Reshaping a nanobody against a DUF3168 protein

The target is a DUF3168 domain-containing protein from Oxalobacter, possibly just one domain of it. The binding site spreads across strands, neighbouring loops and a bit of helix, mixing hydrophobic and polar side chains.

Target sequence: MSLQSEFETLVGASCDNRVYPNVAPAEAEKPYLTYFRASSVPATLDMDSEEVIQLFNTVLQVDACAATYTEAVNLAHDVRMKLREWERQNKVRQEKDLYEVETGLHHVVCEISVWHP

Starting nanobody: QVQLVETGGGLVQPGGSLRLSCAASGFTDPNAPMGWARQVPGKGLEWVSYIGYKGPAYYQDSVKGRFTISRDNAKSTVYLQMNSLKPEDTAVYYCATIEYDFDSNSVIISWGQGTQVTVSS

A model of the two together, with the target as the first chain:
């Protein structure tokens, strides 16, 4: 199972499986989550990477998107609760609030570092 | 600064067992993944196993079913139980802590001094 599929499965119950990579459909029901891979960095050993297991740190940027600020905050909170239960070692770097004027949506944005093969 | 102290290496016959231990201190995220890499004679360094704070464990294919990694989070110590050892497992084994640095978007690996494991009859 890919990291993306694991993440979607982990957080799906928080928003009725409305979890979208990169961009939500134009008619998506709120609230929803979007996410994208902000980086992926291998812990590759310098001398020989061809025969070693791969260990990656992937940073996911996750937006909890909602019509009201309270809904966005509550969704982000639920995501953090799910992350605490996830078997993948992860760390939330920070959260920040954004308001997207053109859509009228509130975003609570977090960056999540995840270790995976 | 991170310090890693490894114990448990030695000489063992094929089919034997050893348990490696590594106590870590000084790292900024005490919950960071920990693991073991090895350098087989004449070859480069390769990951053997690593484990997150809560698990899960990951293993190189050649050691699955024979090696078990575990950690004691209260002691910041990681263990590698090595069973059914083969001559091919002969290597210097290094303990590691693995951290992600958001500021540099890079992985920072801290290494121990290494402990020799020799499997021969």
């Amino acid at each position: 199972m890919s990291l993306q599929s694991e993440f979607e499965t982990l957080v799906g119950a928080s928003c009725d499986n409305r979890v979208y990579p990169n961009v939500a459909p134009a008619e998506a029901e709120k609230p929803y989550l979007t996410y994208f891979r902000a980086s992926s960095v291998p812990a590759t050993l310098d001398m020989d990477s061809e025969e070693v297991i791969q260990l990656f740190n992937t940073v996911l940027q996750v937006d909890a998107c909602a019509a009201t600020y309270t809904e966005a905050v509550n969704l982000a909170h639920d995501v953090r609760m799910k992350l605490r239960e996830w078997e993948r070692q992860n760390k939330v770097r920070q959260e920040k609030d954004l308001y997207e004027v053109e859509t009228g949506l509130h975003h609570v944005v977090c960056e999540i570092s995840v270790w995976h093969p | 600064q991170v310090q890693l102290v490894e114990t448990g290496g030695g000489l063992v016959q094929p089919g034997g067992s050893l348990r490696l231990s590594c106590a870590a201190s000084g790292f900024t995220d005490p919950n960071a993944p920990m693991g073991w890499a090895r350098q087989v004679p004449g070859k480069g360094l390769e990951w053997v196993s690593y484990i997150g704070y809560k698990g899960p464990a990951y293993y190189q294919d050649s050691v699955k079913g024979r090696f078990t990694i575990s950690r004691d989070n209260a002691k910041s110590t990681v263990y590698l139980q090595m069973n059914s050892l083969k001559p091919e497992d002969t290597a210097v084994y290094y303990c590691a802590t693995i951290e992600y640095d958001f500021d540099s978007n890079s992985v920072i690996i801290s290494w121990g001094q290494g402990t020799q494991v020799t499997v021969s009859s």

Numbering runs sequentially along each chain, not by an antibody scheme. Each round mutates the working design, the best nanobody so far. However plausible they look, all structures and binding effects here are predictions, not measurements.

Round 1: what does I98L/E99W do in CDR3? I98 rests on the target's L55 and W115, while E99 only grazes W115.

Result: The modelled interaction is about as strong as before. Both new residues repeat the old contacts, so the bulky tryptophan adds no apparent grip, and the binder's Y100 loses touch with W115. Neither mutation is kept.

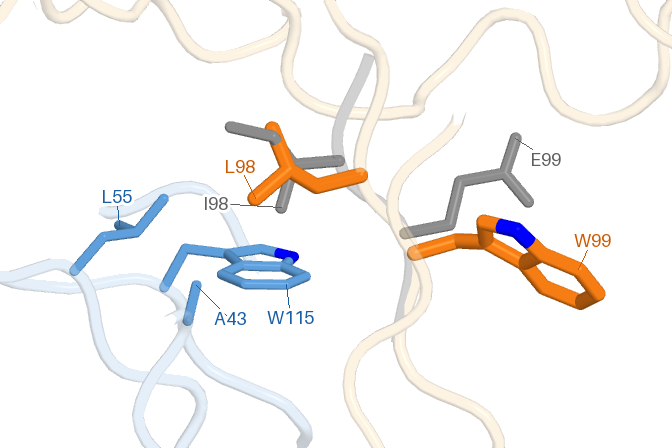
I98L/E99W beside the target's A43, L55 and W115, with old side chains gray, new ones orange and target residues blue. Dashes in these pictures mark polar contacts in a single prediction; only those that persist from model to model count as bonds in the text.

Round 2: how does P33D fare in CDR1, where proline lies against the target's Q89 and W115?

Result: It is predicted to destabilize the complex. Aspartate reaches the same partners, but the binder's V107 loses the target's V41. A negative charge probably sits poorly against the tryptophan ring, and proline stays.

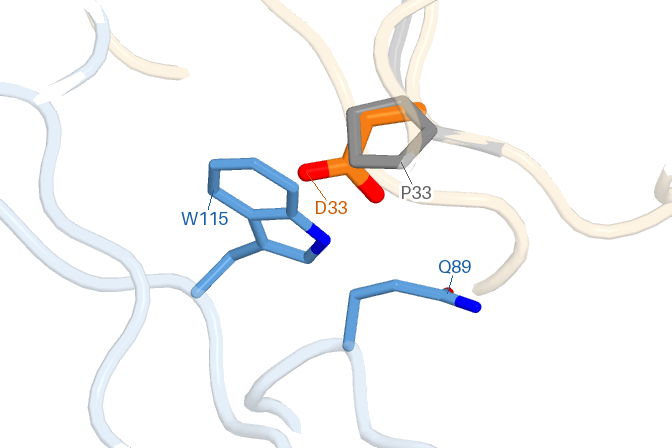
P33D with the target's Q89 and W115.

Round 3: what about Y50Q/G52S in CDR2? Y50 covers the target's I53 and L55, and G52 just brushes Q89.

Result: Affinity is expected to fall sharply, and the pair is dropped. No reliable binding arrangement emerges, so the new contacts are unknown. Removing a ring from hydrophobic neighbours is a plausible cause, though the serine may contribute.

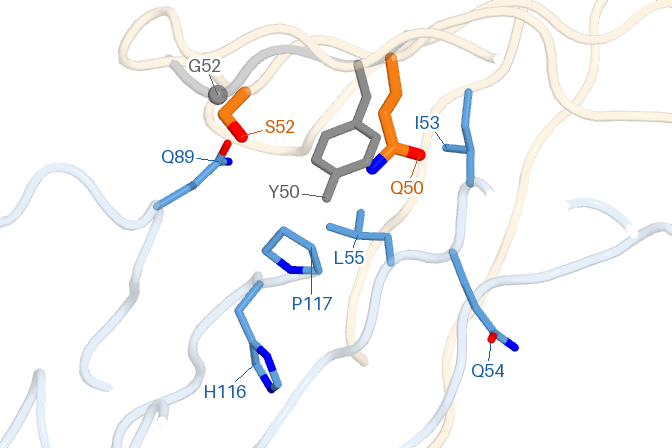
Y50Q/G52S near the target's I53, Q54, L55, Q89, H116 and P117.

Round 4: what happens with Y58Q/I109F? Y58 in CDR2 leans on the target's P117, and I109 in CDR3 skims its A43 and L45.

Result: Predicted stability hardly moves. Glutamine nearly lets go of P117, while phenylalanine settles against A43 and L45. The loss and gain may cancel, and the working design stands.

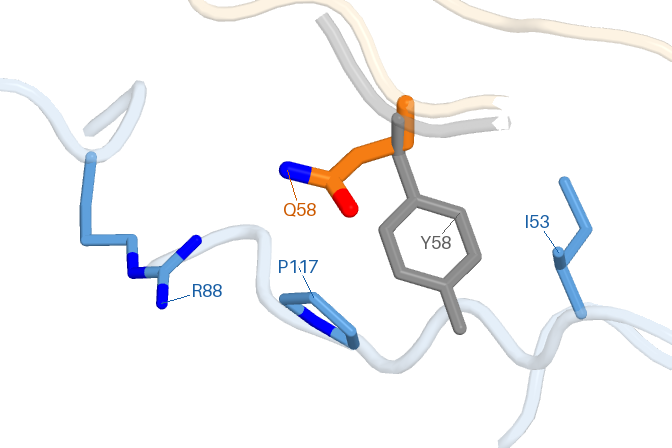
Y58Q with the target's I53, R88 and P117.

Round 5: does G55N matter? This CDR2 glycine only just reaches the target's E87.

Result: Expected affinity is essentially unchanged. Asparagine finds no lasting partner, suggesting a peripheral position, although the binder's E46 gains a hydrogen bond to the target's S49. The mutation is left behind.

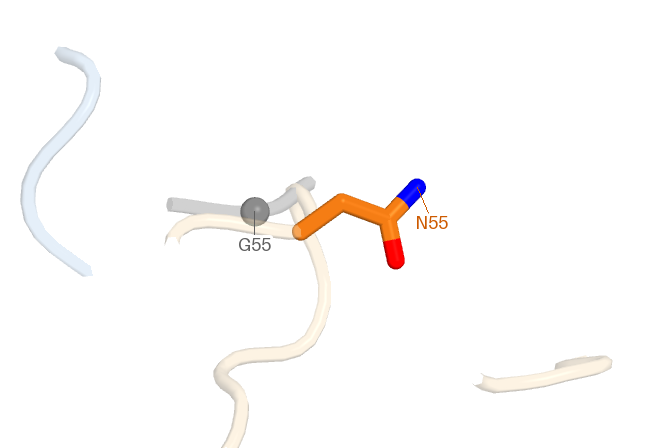
G55N, with no target residue close enough to draw.

Round 6: what comes of Y53F/D103N? In CDR2, Y53 hydrogen-bonds through its backbone to the target's Q89, while D103 in CDR3 grazes R93.

Result: The modelled interaction holds about level, and neither is adopted. F53 keeps the backbone bond, which needs no side-chain hydroxyl. N103 makes no consistent contact, but there was little to lose.

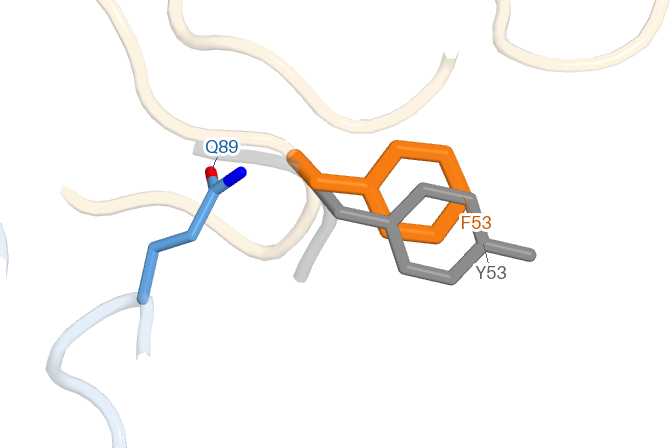
Y53F with the target's Q89.

Round 7: how about G52F/F102Y? G52 has only its faint contact with the target's Q89, and F102 in CDR3 lies on V59, R93 and S113.

Result: The pair is predicted to stabilize the complex and enters the working design. F52 meets the target's L55, W115 and H116. Y102 retains V59 and R93 and hydrogen-bonds to E111. The binder's Y50 also gains the target's Q54, and its K54 bonds to the backbone of the target's W86. Filling empty space and adding a polar anchor could both help.

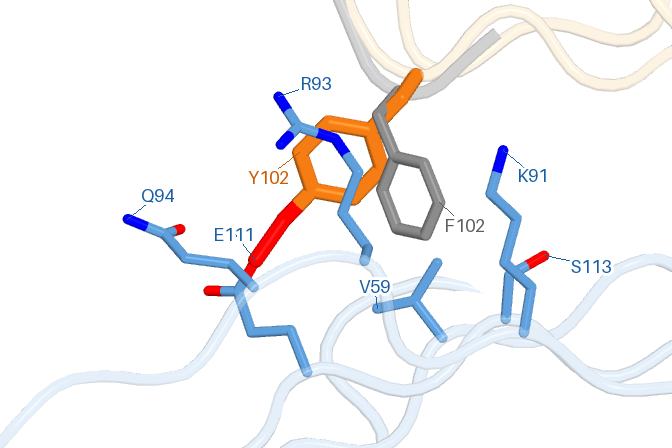
F102Y among the target's V59, K91, R93, Q94, E111 and S113.

Round 8: what does P33L/E99M bring? P33 now rests on the target's W115, which E99 still only skims.

Result: The modelled interaction gets weaker, so both are discarded. L33 adds the target's L55, but the binder's F52 loses that same residue and Y50 loses Q54. M99 remains marginal. Leucine may be crowding CDR2, though its effect isn't isolated.

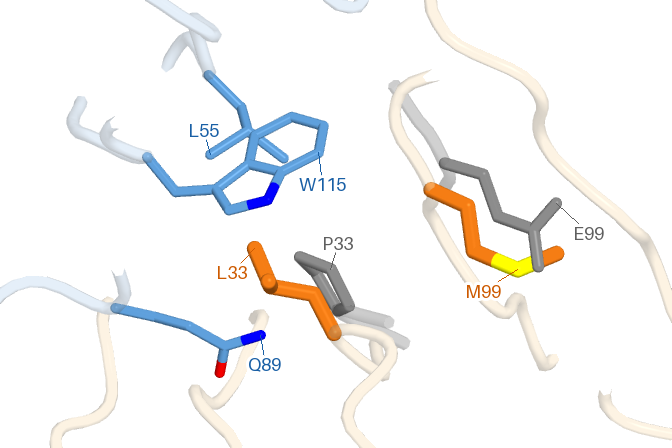
P33L/E99M with the target's L55, Q89 and W115.

Round 9: what follows from Y53N/I98P? Y53 makes its backbone bond to the target's Q89, and I98 spans L55 and W115.

Result: This pair is expected to reduce affinity and is set aside. N53 still hydrogen-bonds to Q89, but P98 holds only W115. Proline may cover too little of the hydrophobic patch or distort CDR3, and losing the ring at 53 could also matter.

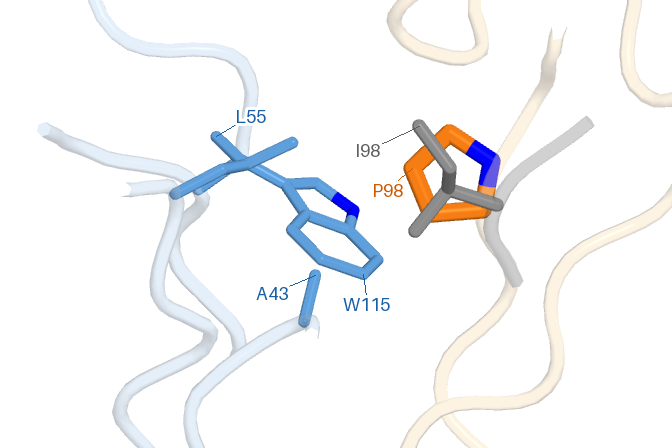
I98P with the target's A43, L55 and W115.

Round 10: how does P33V/P56L play out? P33 sits against the target's W115, and P56 in CDR2 brushes E87.

Result: The modelled interaction gets stronger, and both mutations carry forward. V33 keeps W115 and L56 lies against E87, though F52 loses L55. In the framework, the binder's L45 gains backbone hydrogen bonds with the target's D46 and M47. Replacing the rigid prolines may let the nanobody seat differently.

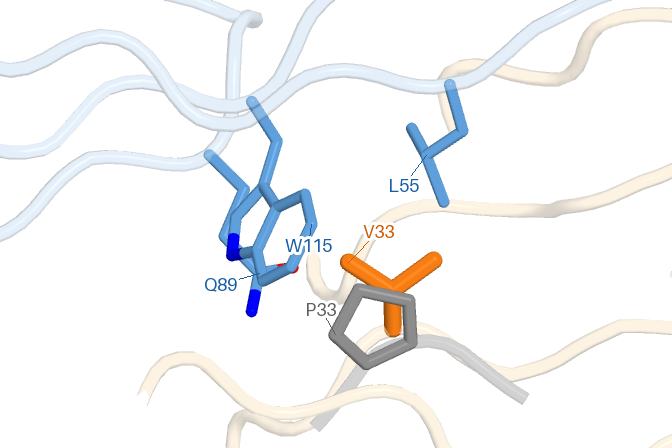
P33V with the target's L55, Q89 and W115.

Round 11: what about Y102E/V107Y in CDR3? Y102 touches the target's V59 and R93 and bonds to E111, while V107 contacts V41, A43 and W115.

Result: The pair is predicted to destabilize the complex and is not kept. E102 forms a salt bridge with the target's K91 but gives up V59 and E111. Y107 adds P42, while the framework's hold on M47 loosens. An exposed salt bridge may be a poor trade for the ring and its hydrogen bond.

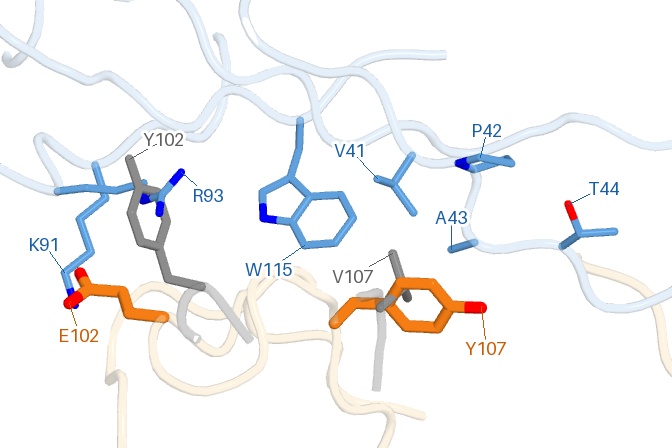
Y102E/V107Y with the target's V41, P42, A43, T44, K91, R93 and W115.

Round 12: what does Y102F/S106P do? Y102 supplies the bond to the target's E111, and S106, also in CDR3, grazes V41.

Result: Expected affinity drops, and the working design stays. F102 touches V59, K91, R93 and S113 but cannot bond to E111. P106 meets V41, yet the framework's backbone bonds to the target's D46 and M47 vanish. The missing hydroxyl or a stiffened loop could be responsible.

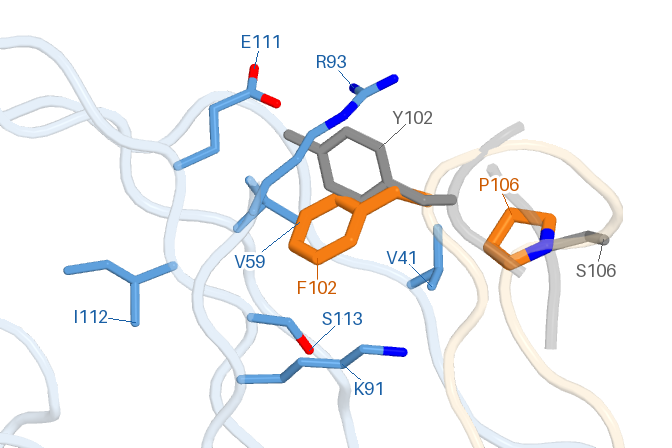
Y102F/S106P with the target's V41, V59, K91, R93, E111, I112 and S113.

Round 13: what happens with E99L alone? The glutamate has only slight contact with the target's W115.

Result: It is expected to enhance affinity and joins the working design. L99 is just as marginal, so its own contacts don't explain the gain. Nearby, Y100 picks up the target's S113 and Y102 bonds to Q94, hinting at a shift in CDR3. Tryptophan and methionine here brought no gain in their pairs, so hydrophobicity alone may not suffice.

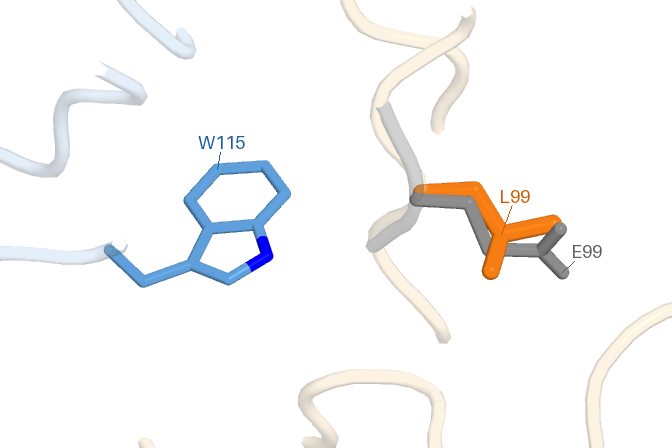
E99L with the target's W115.

Round 14: how does Y58E/Y100F fare? Y58 bonds to the target's R88 and leans on P117, while Y100 in CDR3 covers N57, V59, S113 and W115.

Result: Predicted stability falls, and both tyrosines stay. E58 keeps P117 but loses R88 despite their opposite charges. F100 exchanges V59 and S113 for V41, and Y102 loses Q94. Either tyrosine may be helping to hold its loop in place.

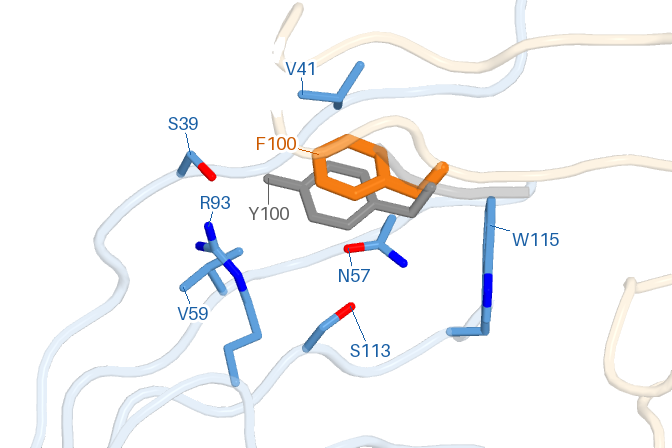
Y100F with the target's S39, V41, N57, V59, R93, S113 and W115.

Round 15: what of Y50F/Y100F? Y50 lies along the target's I53, Q54 and L55 and bonds to the Q54 backbone. Y100 covers N57, V59, S113 and W115.

Result: The modelled interaction gets much weaker, and the pair is dropped. F50 retains only L55, F100 shifts as before, and the framework loses the target's V52 and I53. The steeper fall than in round 14 suggests that Y50's hydroxyl anchors this loop of the target.

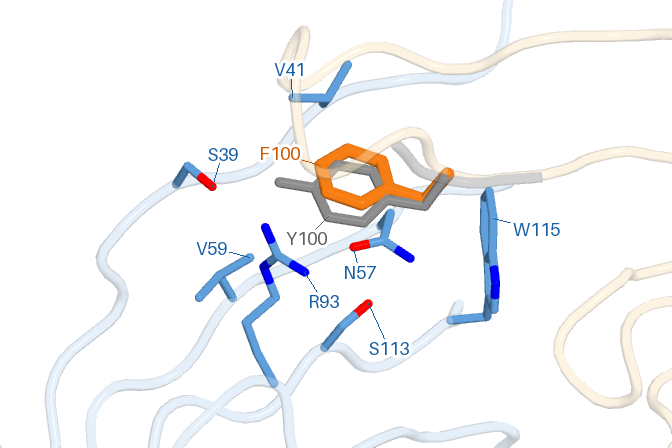
Y100F, here paired with Y50F, and the target's S39, V41, N57, V59, R93, S113 and W115.

Round 16: what does F52Y/V107I do? F52 nestles against the target's R88, Q89 and W115, and V107 touches A43 and W115.

Result: The pair is predicted to destabilize the complex substantially and is not kept. Y52 bonds to the W115 backbone but loses R88, while I107 adds V41 and P42. Elsewhere, Q60 loses the target's I53 and Y102 loses Q94. Extra bulk may nudge the nanobody out of position, though the contacts don't fully explain so large a drop.

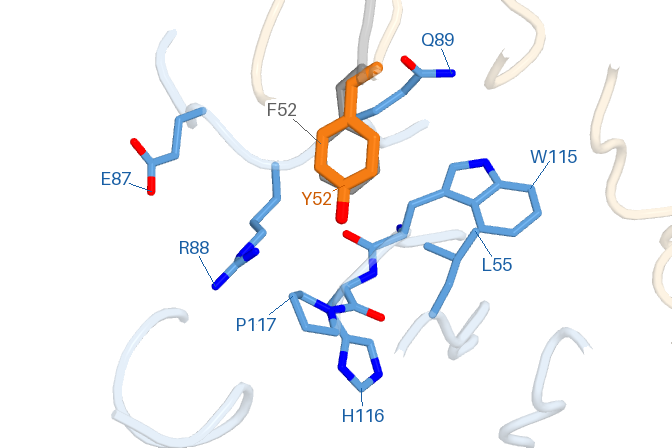
F52Y with the target's L55, E87, R88, Q89, W115, H116 and P117.

The best design overall comes from round 13 and carries P33V/G52F/P56L/E99L/F102Y. Its modelled interaction is far stronger than the starting one, and its interface is predicted with confidence.

Final nanobody: QVQLVETGGGLVQPGGSLRLSCAASGFTDPNAVMGWARQVPGKGLEWVSYIFYKGLAYYQDSVKGRFTISRDNAKSTVYLQMNSLKPEDTAVYYCATILYDYDSNSVIISWGQGTQVTVSS

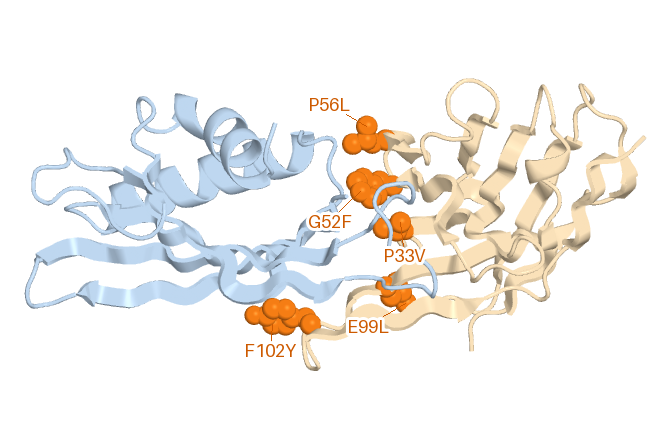
The final complex, with the target pale blue, the binder pale orange and side chains that differ from the start as orange spheres.

So what does this target want? The predictions favor a close hydrophobic fit around its W115, supplied by the binder's V33, F52, I98, Y100 and V107, with I98 and Y50 covering the target's L55. They favor tyrosine at binder position 50, bonding to the target's Q54 backbone, and at 102, reaching Q94 and E111, as well as leucine at 56 and 99. The framework takes part too, with the binder's L45 and W47 holding the target's loop from A43 to I53.

The predictions argue against a negative charge at binder position 33. Judging from paired mutations, they also disfavor leucine at 33, proline at 98, replacing the tyrosines at 50, 100 or 102, and enlarging 52 and 107 together. A new contact is best weighed against what it displaces elsewhere.